The target is the DUF4864 domain-containing protein from Aminobacter carboxidus.

Target sequence: MRSAAIALMLLVLALPARADHFSIHEVQKTITEQITAFRSGDHARAYELSAPNVRENYPTLASYMALIKDSFQPIADARAFVFGPVDEINISTITQEVIIEGSDGGTYQAFYTLELQGDGVWRITGVTIQQANDRLI

Starting nanobody, numbered sequentially along the chain: QVQLVESGGGLVQAGGSLRLSCTASGRTFSLSPMAWFRQAPGKEREFLATVFLSSGSTYYMDSVKGRFTISRDKGKNTVYLQMDSLKPEDTAVYYCTAIEAGLFSSAYWGQGTQVTVSS

Computed backbone of the complex, before any changes:
């Protein structure tokens, strides 16, 4: 009698109720806001959406924007993008792939890593980017 | 403001083919990208493929590359997913998405169409 009731309730309540759906939306919101900030020229906002580790390595807005221009121009001038696979590394670390159309017409894969900060905001701790390899068979 | 309606799902045997359609209606600003996702029961949504309006470029996840083809009907806000060499693991609800070109967080989602691949 107790075992049957417990099993039924567990089956009804077995759905993961929370974490990945809400956190993924917050991660995607941070990424969208940063790409939007780059396109609108709001570089201070783009910098603010990076985590402290990024800001420690690039301690001025100018040094940060030099990195962006040197290595991440397809993100900074993105024409369009779509969210690809997401990987929840742990409760406070999520990796999100973003497929980007650059202003050059090229297709790029960007791999964002975000961490939940002490203030409850998900911030970008790292990005890698590569051109999609559709020219090779 | 934009509504996406998927169609073309159904039951098919392994090795078979299906063609999904997605038509956007409502305010018809340029849509880029348009994309397909799927979700199997108890699994997370999985990005499959996208097409960009300006470049015409397509991009596919490795799991479907060579088997699925995304295309877009010029002059219409319709995107297609041709699915060939279907496998039982392709069983899922398939969703179409679209983003208004040049805008931020305005991804639209369709209601989905069921694809079931029997062995």
């Amino acid at each position: 009698m107790r075992s049957a009731a417990i099993a039924l309730m567990l089956l009804v309540l077995a759905l993961p109720a929370r974490a990945d759906h809400f956190s993924i939306h917050e991660v995607q919101k941070t990424i969208t806001e940063q790409i939007t900030a780059f396109r609108s020229g709001d570089h201070a906002r783009a910098y603010e959406l990076s985590a402290p580790n990024v800001r420690e390595n690039y301690p001025t807005l100018a040094s940060y924007m030099a990195l962006i221009k040197d290595s991440f121009q397809p993100i900074a001038d993105a024409r369009a993008f779509v969210f690809g696979p997401v990987d929840e590394i742990n409760i406070s670390t999520i990796t999100q792939e973003v497929i980007i159309e650059g202003s050059d017409g090229g297709t790029y894969q960007a791999f964002y890593t975000l961490e939940l900060q002490g203030d409850g905001v998900w911030r970008i701790t790292g990005v890698t980017i590569q051109q999609a390899n559709d020219r090779l068979i | 403001q934009v509504q996406l309606v998927e169609s073309g799902g159904g039951l098919v045997q392994a090795g078979g083919s299906l063609r999904l359609s997605c038509t956007a209606s409502g305010r018809t600003f340029s849509l880029s990208p348009m994309a397909w996702f799927r979700q199997a029961p108890g699994k997370e949504r999985e990005f499959l493929a996208t097409v960009f309006l300006s470049s015409g470029s397509t991009y596919y996840m490795d799991s479907v590359k060579g088997r699925f083809t995304i295309s877009r009907d010029k002059g219409k806000n319709t995107v297609y997913l041709q699915m060939d060499s279907l496998k039982p693991e392709d069983t899922a609800v398939y969703y179409c998405t679209a983003i208004e070109a040049g805008l931020f967080s305005s991804a639209y989602w369709g209601q989905g169409t069921q694809v079931t691949v029997s062995s």

Every structure and outcome here is a computed prediction, with no laboratory measurement behind it.

Carrying F52R and S55G in the binder's CDR2, the modelled complex appears far less stable than the starting design. Originally, F52 rests against target A80, I99 and E101, while S55 hydrogen-bonds to target E101 through both backbone and side chain. The variant cannot be placed reliably. Losing the ring, the hydroxyl or both may be responsible, and the start remains the running best.

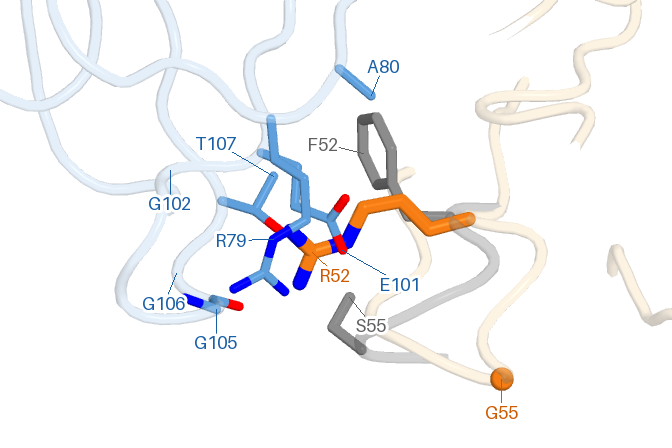
F52R and S55G are laid onto the earlier pose near target A80, E101 and G105, with old side chains gray, new ones orange and target residues blue. These views use one predicted model apiece and draw its polar contacts as dashes; the text goes by what most predictions agree on, which may be fewer bonds.

Adding S54K and Y59L to the binder should make predicted binding much weaker. S54 lies against target R79, and Y59 covers target I99, Q109 and A132, hydrogen-bonding to Q109. No dependable pose emerges afterward. Leucine lacks tyrosine's flat ring and hydroxyl, and lysine could bring positive charge near R79, but this design cannot separate those explanations.

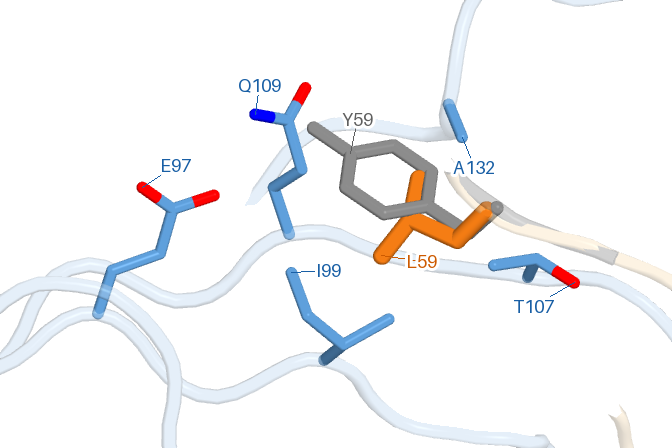
Y59L is laid onto the earlier pose beside target I99, Q109 and A132.

The expected effect of F52H and Y59W on affinity is strongly detrimental. Both original rings touch target I99, and their replacements leave the binding mode uncertain. Histidine is more polar than phenylalanine and tryptophan is bulkier than tyrosine, so simply keeping both positions aromatic seems insufficient.

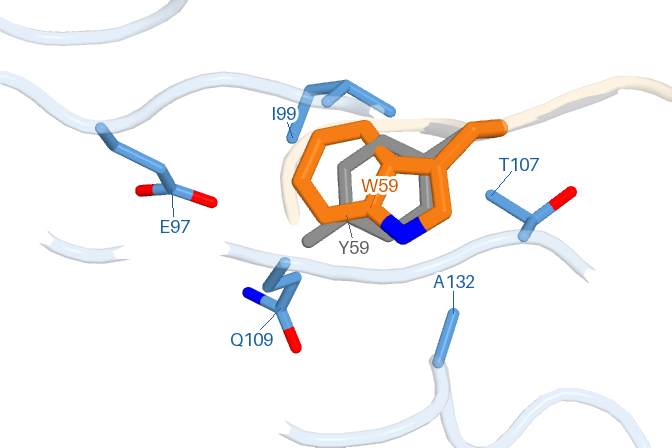
Y59W is superimposed on the earlier pose near target E97, I99 and Q109.

The computed outcome of L103P and S105N, in CDR3, is a large stabilization of the complex. L103 only grazes target R39, whereas P103 makes a backbone hydrogen bond to target T36, on a helix. Binder S105 has no lasting partner, whereas N105 lies against target F81 and hydrogen-bonds to its backbone. Proline may stiffen the loop while the amide satisfies an exposed strand backbone, though neither earns the credit alone. Packing also shifts elsewhere, with binder F52 gaining target I100 and binder F104 leaving target T36. This design becomes the running best.

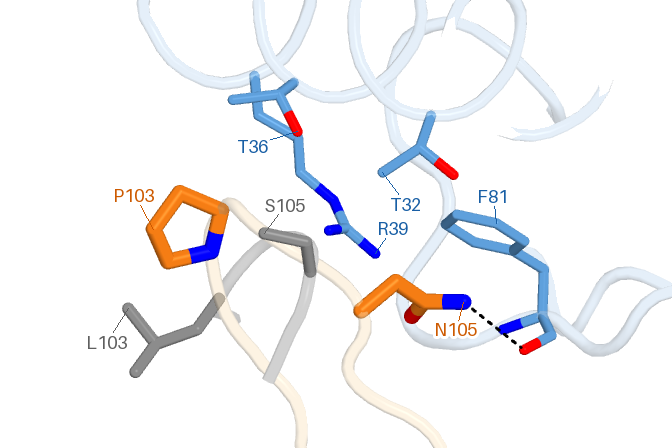
S105N and L103P are shown with target T32, T36, R39 and F81.

With F52Y and G102S on the binder, predicted binding is sharply down against the running best. F52 sits against target A80, I99, I100 and E101, and binder G102 just brushes target T36 and R39. The variant has no trustworthy pose. An added hydroxyl may suit the site around F52 poorly, or CDR3 may need glycine's backbone freedom.

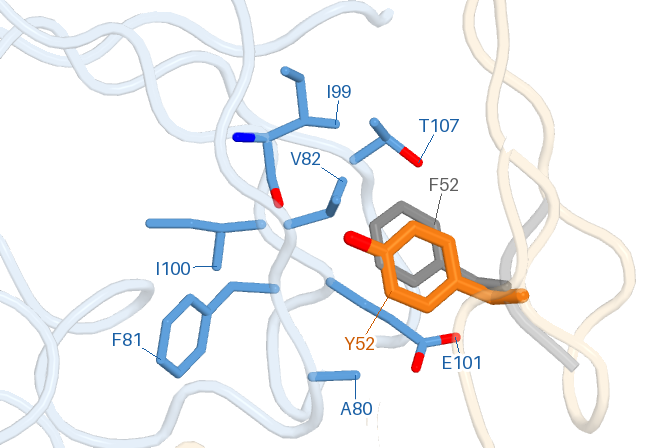
F52Y is laid onto the earlier pose among target A80, I99, I100 and E101.

A binder with S32G and Y59S is predicted to bind far more weakly than the running best. S32, in CDR1, makes only glancing contact with target A80 and E101. Y59, by contrast, now hydrogen-bonds to target E97 as well as Q109, and serine is too short to cover the same surface. That is the likelier cause, although the paired mutations and an unreliable pose leave it unproven.

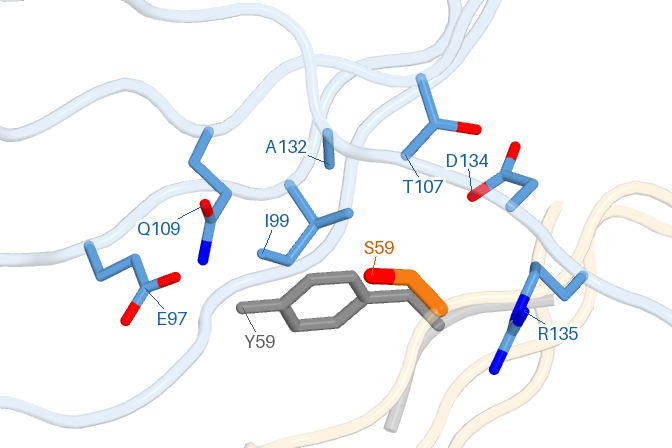
Y59S is shown with target E97, I99, Q109 and A132.

Carrying I99N in the binder's CDR3, the modelled complex appears more stable than the running best. The isoleucine presses against target V82, while the asparagine only skims target F81 and V82. Since packing is lost, the contacts do not explain the gain. I99N is carried forward with L103P and S105N.

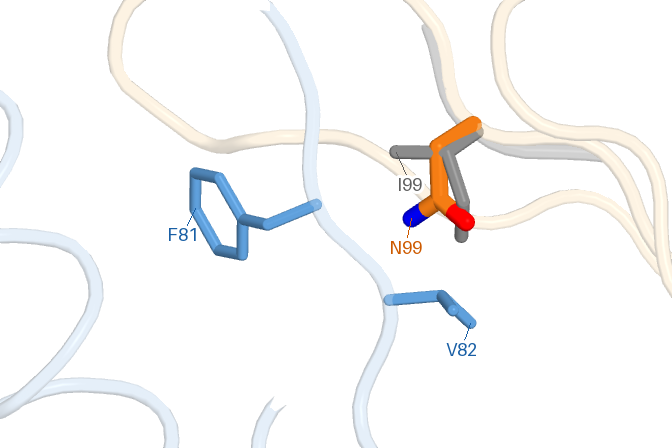
Binder mutation I99N is shown beside target F81 and V82.

Adding S55R to the binder is expected to make binding much weaker. Arginine keeps contact with target G105 and reaches the backbone of target D104, but serine's hydrogen bonds to target E101 disappear, and no salt bridge replaces them. A new backbone bond from binder G102 to target R39 does not rescue the design. The glutamate seems better served by a small, well-placed donor than by a long, positive side chain.

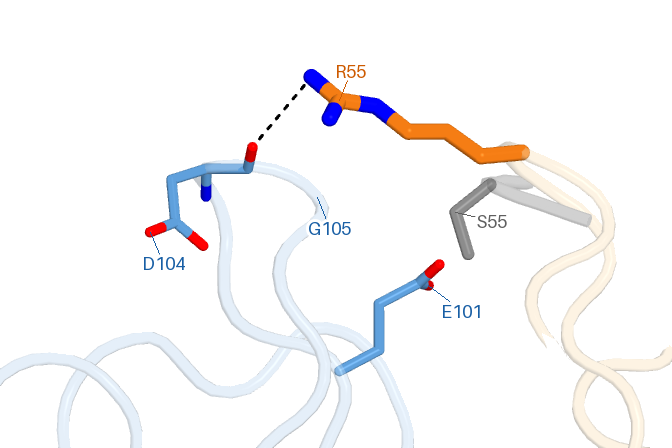
S55R is shown with target E101, D104 and G105.

The predicted effect of P33A and F104Y on affinity is beneficial. P33, in CDR1, lies against target F81 and V82, while A33 scarcely reaches V82. Binder F52 now touches both of those residues, and binder T50 loses V82. Either ring at binder position 104 merely grazes target T32. Alanine may give F52 room to settle onto the strand, but the mutations are not tested separately. Both join the running best.

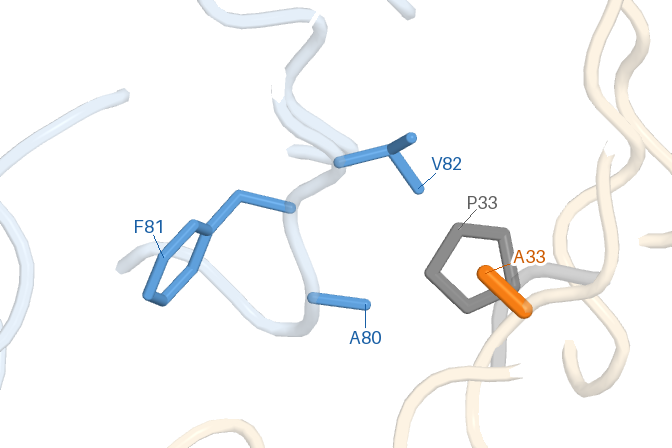
P33A is shown beside target A80, F81 and V82.

The computed outcome of S57Y is a destabilized complex. Binder S57 lightly touches target G105 and T107. Tyrosine makes firmer contact with G105, but binder F52 loses its packing against target F81 and V82. Bulk at the rim may disturb a more valuable contact at the center.

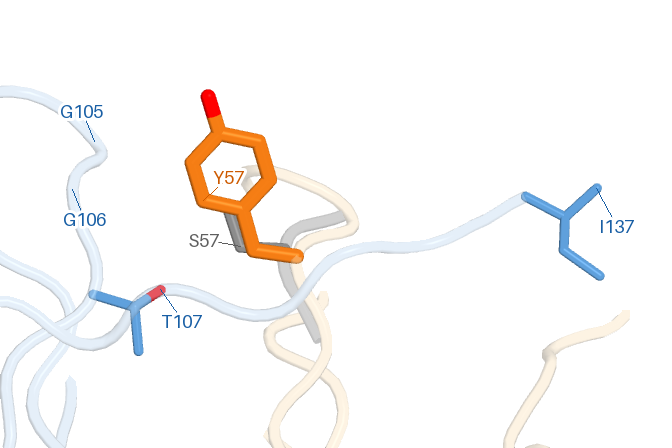
S57Y is shown with target G105, G106, T107 and I137.

With Y59F and N105G on the binder, modelled binding is far down against the running best. F59 keeps most of the ring's packing but loses the hydrogen bonds to target E97 and Q109 and the contact with target D134. Glycine gives up N105's hold on target F81, and binder S55 loses its backbone bond to target E101. Polar contacts vanish from both CDR2 and CDR3, so either mutation could be responsible.

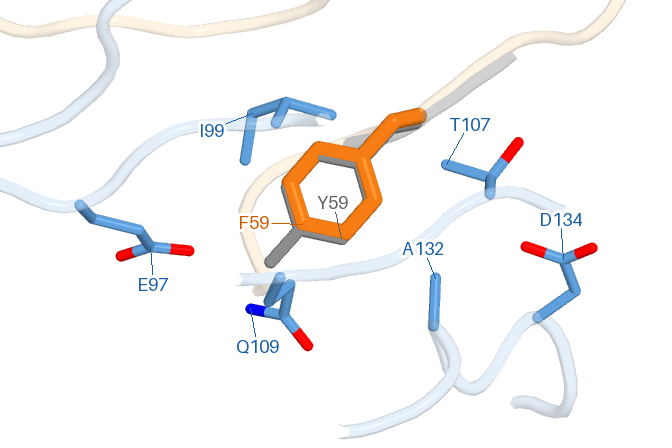
Y59F is shown with target E97, I99, Q109 and D134.

A binder with G56K and Y59R is predicted to bind much more weakly than the running best. Binder position 56 has no persistent contact before or after. The pose changes, and R59 leaves tyrosine's site around target I99 and Q109 to form a salt bridge with target E101, close to the like-charged target R79. The new ion pair apparently cannot make up for what is lost.

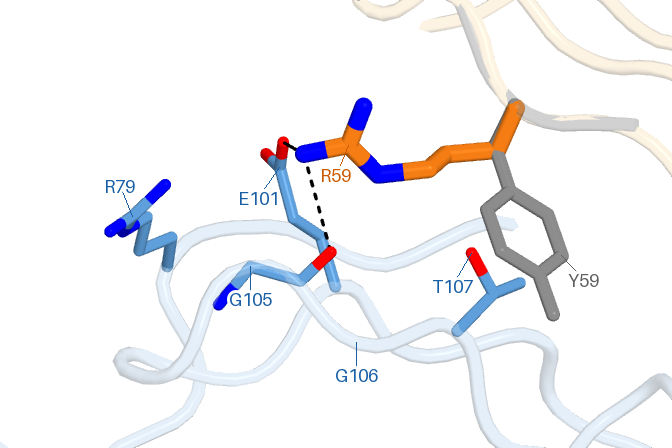
Y59R is shown near target R79, E101 and T107, with the old binder laid onto the new pose.

Carrying N99F and N105V, the modelled complex appears far less stable than the running best. Binder F99 gains packing against target V82 and F83, and V105 touches target T32 and F81. Valine's side chain, however, cannot hydrogen-bond to the F81 backbone, and binder S55 again loses its backbone bond to target E101. Extra hydrophobic contact seems a poor trade for these asparagines.

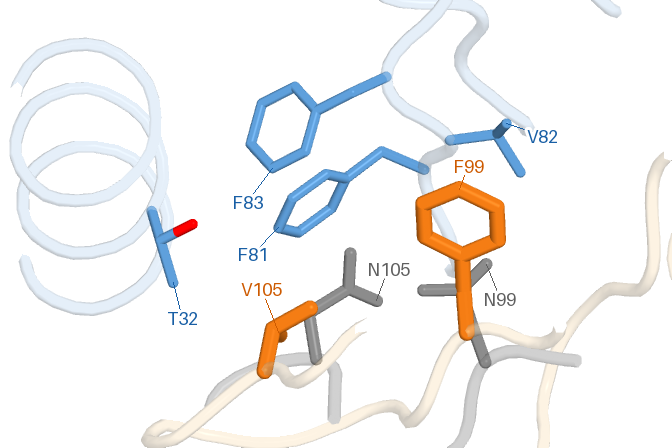
N105V and N99F are shown with target T32, F81, V82 and F83.

Adding S54K to the binder should leave predicted binding about the same. S54 now only brushes target R79 and E101, and lysine finds no steady partner, so the running best stands. This tolerance suggests that Y59L drove the earlier loss when paired with S54K, though that was in a different background.

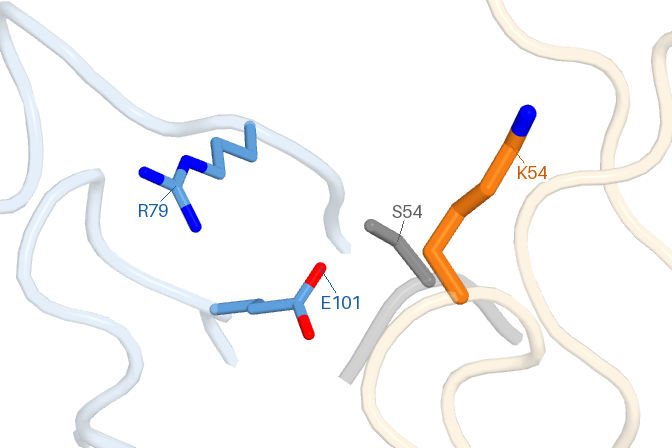
S54K is shown near target R79 and E101.

Little or no effect on affinity is expected from S54D with Y59F. D54 forms a salt bridge with target R79. F59 retains most of its packing without the bonds to target E97 and Q109, and binder S55 loses its backbone bond to target E101. Either the tyrosine hydroxyl matters little or the salt bridge offsets its loss. The first reading would point to N105G as the main cost in the earlier Y59F design. Neither mutation is kept.

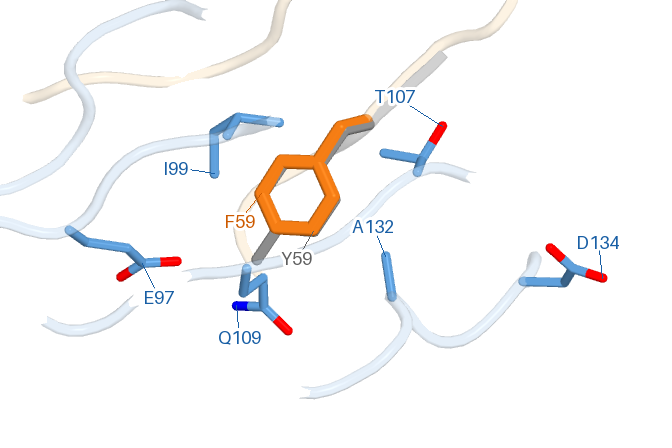
Y59F is shown beside target E97, I99, T107 and Q109.

The computed outcome of S57I and Y59I is a large destabilization of the complex. I57 reaches target D134 and L136, and binder T58 bonds to the backbone of target R135. However, I59 loses target E97, Q109 and A132, binder K65 approaches the like-charged R135, and binder S55 loses its backbone bond to target E101. A branched side chain probably replaces the ring poorly, although S57I may contribute.

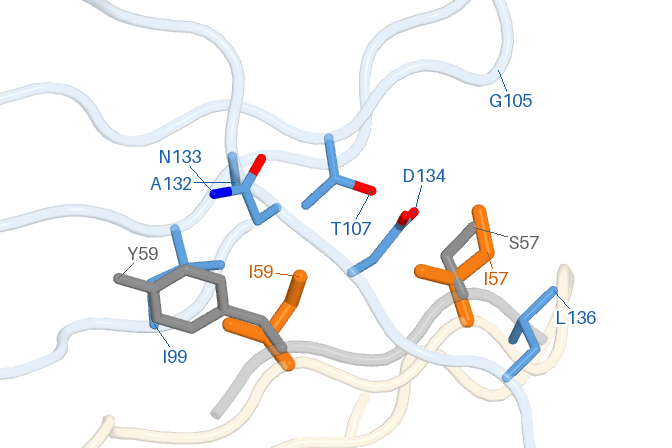
Y59I and S57I are shown with target I99, T107, D134 and L136.

The best design overall carries P33A, I99N, L103P, F104Y and S105N. It is predicted to bind far better than the start, with a confidently modelled interface.

Final sequence: QVQLVESGGGLVQAGGSLRLSCTASGRTFSLSAMAWFRQAPGKEREFLATVFLSSGSTYYMDSVKGRFTISRDKGKNTVYLQMDSLKPEDTAVYYCTANEAGPYNSAYWGQGTQVTVSS

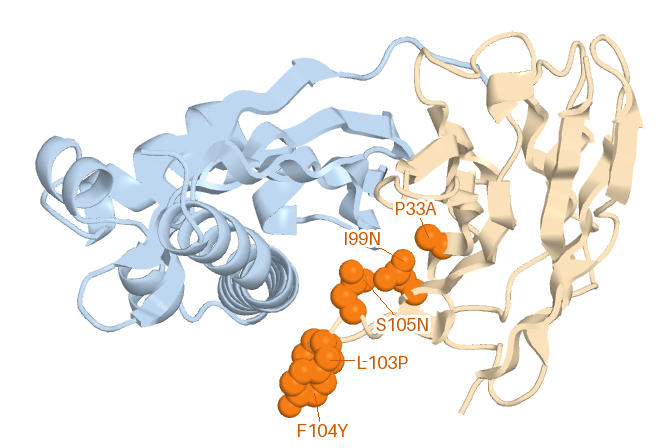
The whole final complex is shown with the target pale blue, the binder pale orange and side chains that differ from the start as orange spheres.

The predictions favor a binder that lays aromatic side chains across this target's strands. Binder F52 covers target A80 to V82 and I99 to E101. Binder Y59 spans target I99, T107, Q109, A132 and D134 and hydrogen-bonds to E97 and Q109. Phenylalanine is tolerated at 59 alongside S54D, while every design with another replacement there, or any at 52, fares much worse, though always with a second mutation present. The framework helps too, with binder F47 and M61 against target P85, and binder Y60 and K65 making polar contacts with target D134.

Around those rings, the predictions favor compact residues that position hydrogen bonds: binder S55 to target E101, the binder P103 backbone to target T36, and binder N105 to the backbone of target F81. On the binder, they also prefer asparagine over isoleucine at 99, serine over tyrosine at 57, and A33 together with Y104, while position 54 is permissive. They disfavor bulk at 55 or 57, arginine in place of the central rings, and exchanging the CDR3 asparagines for hydrophobic side chains.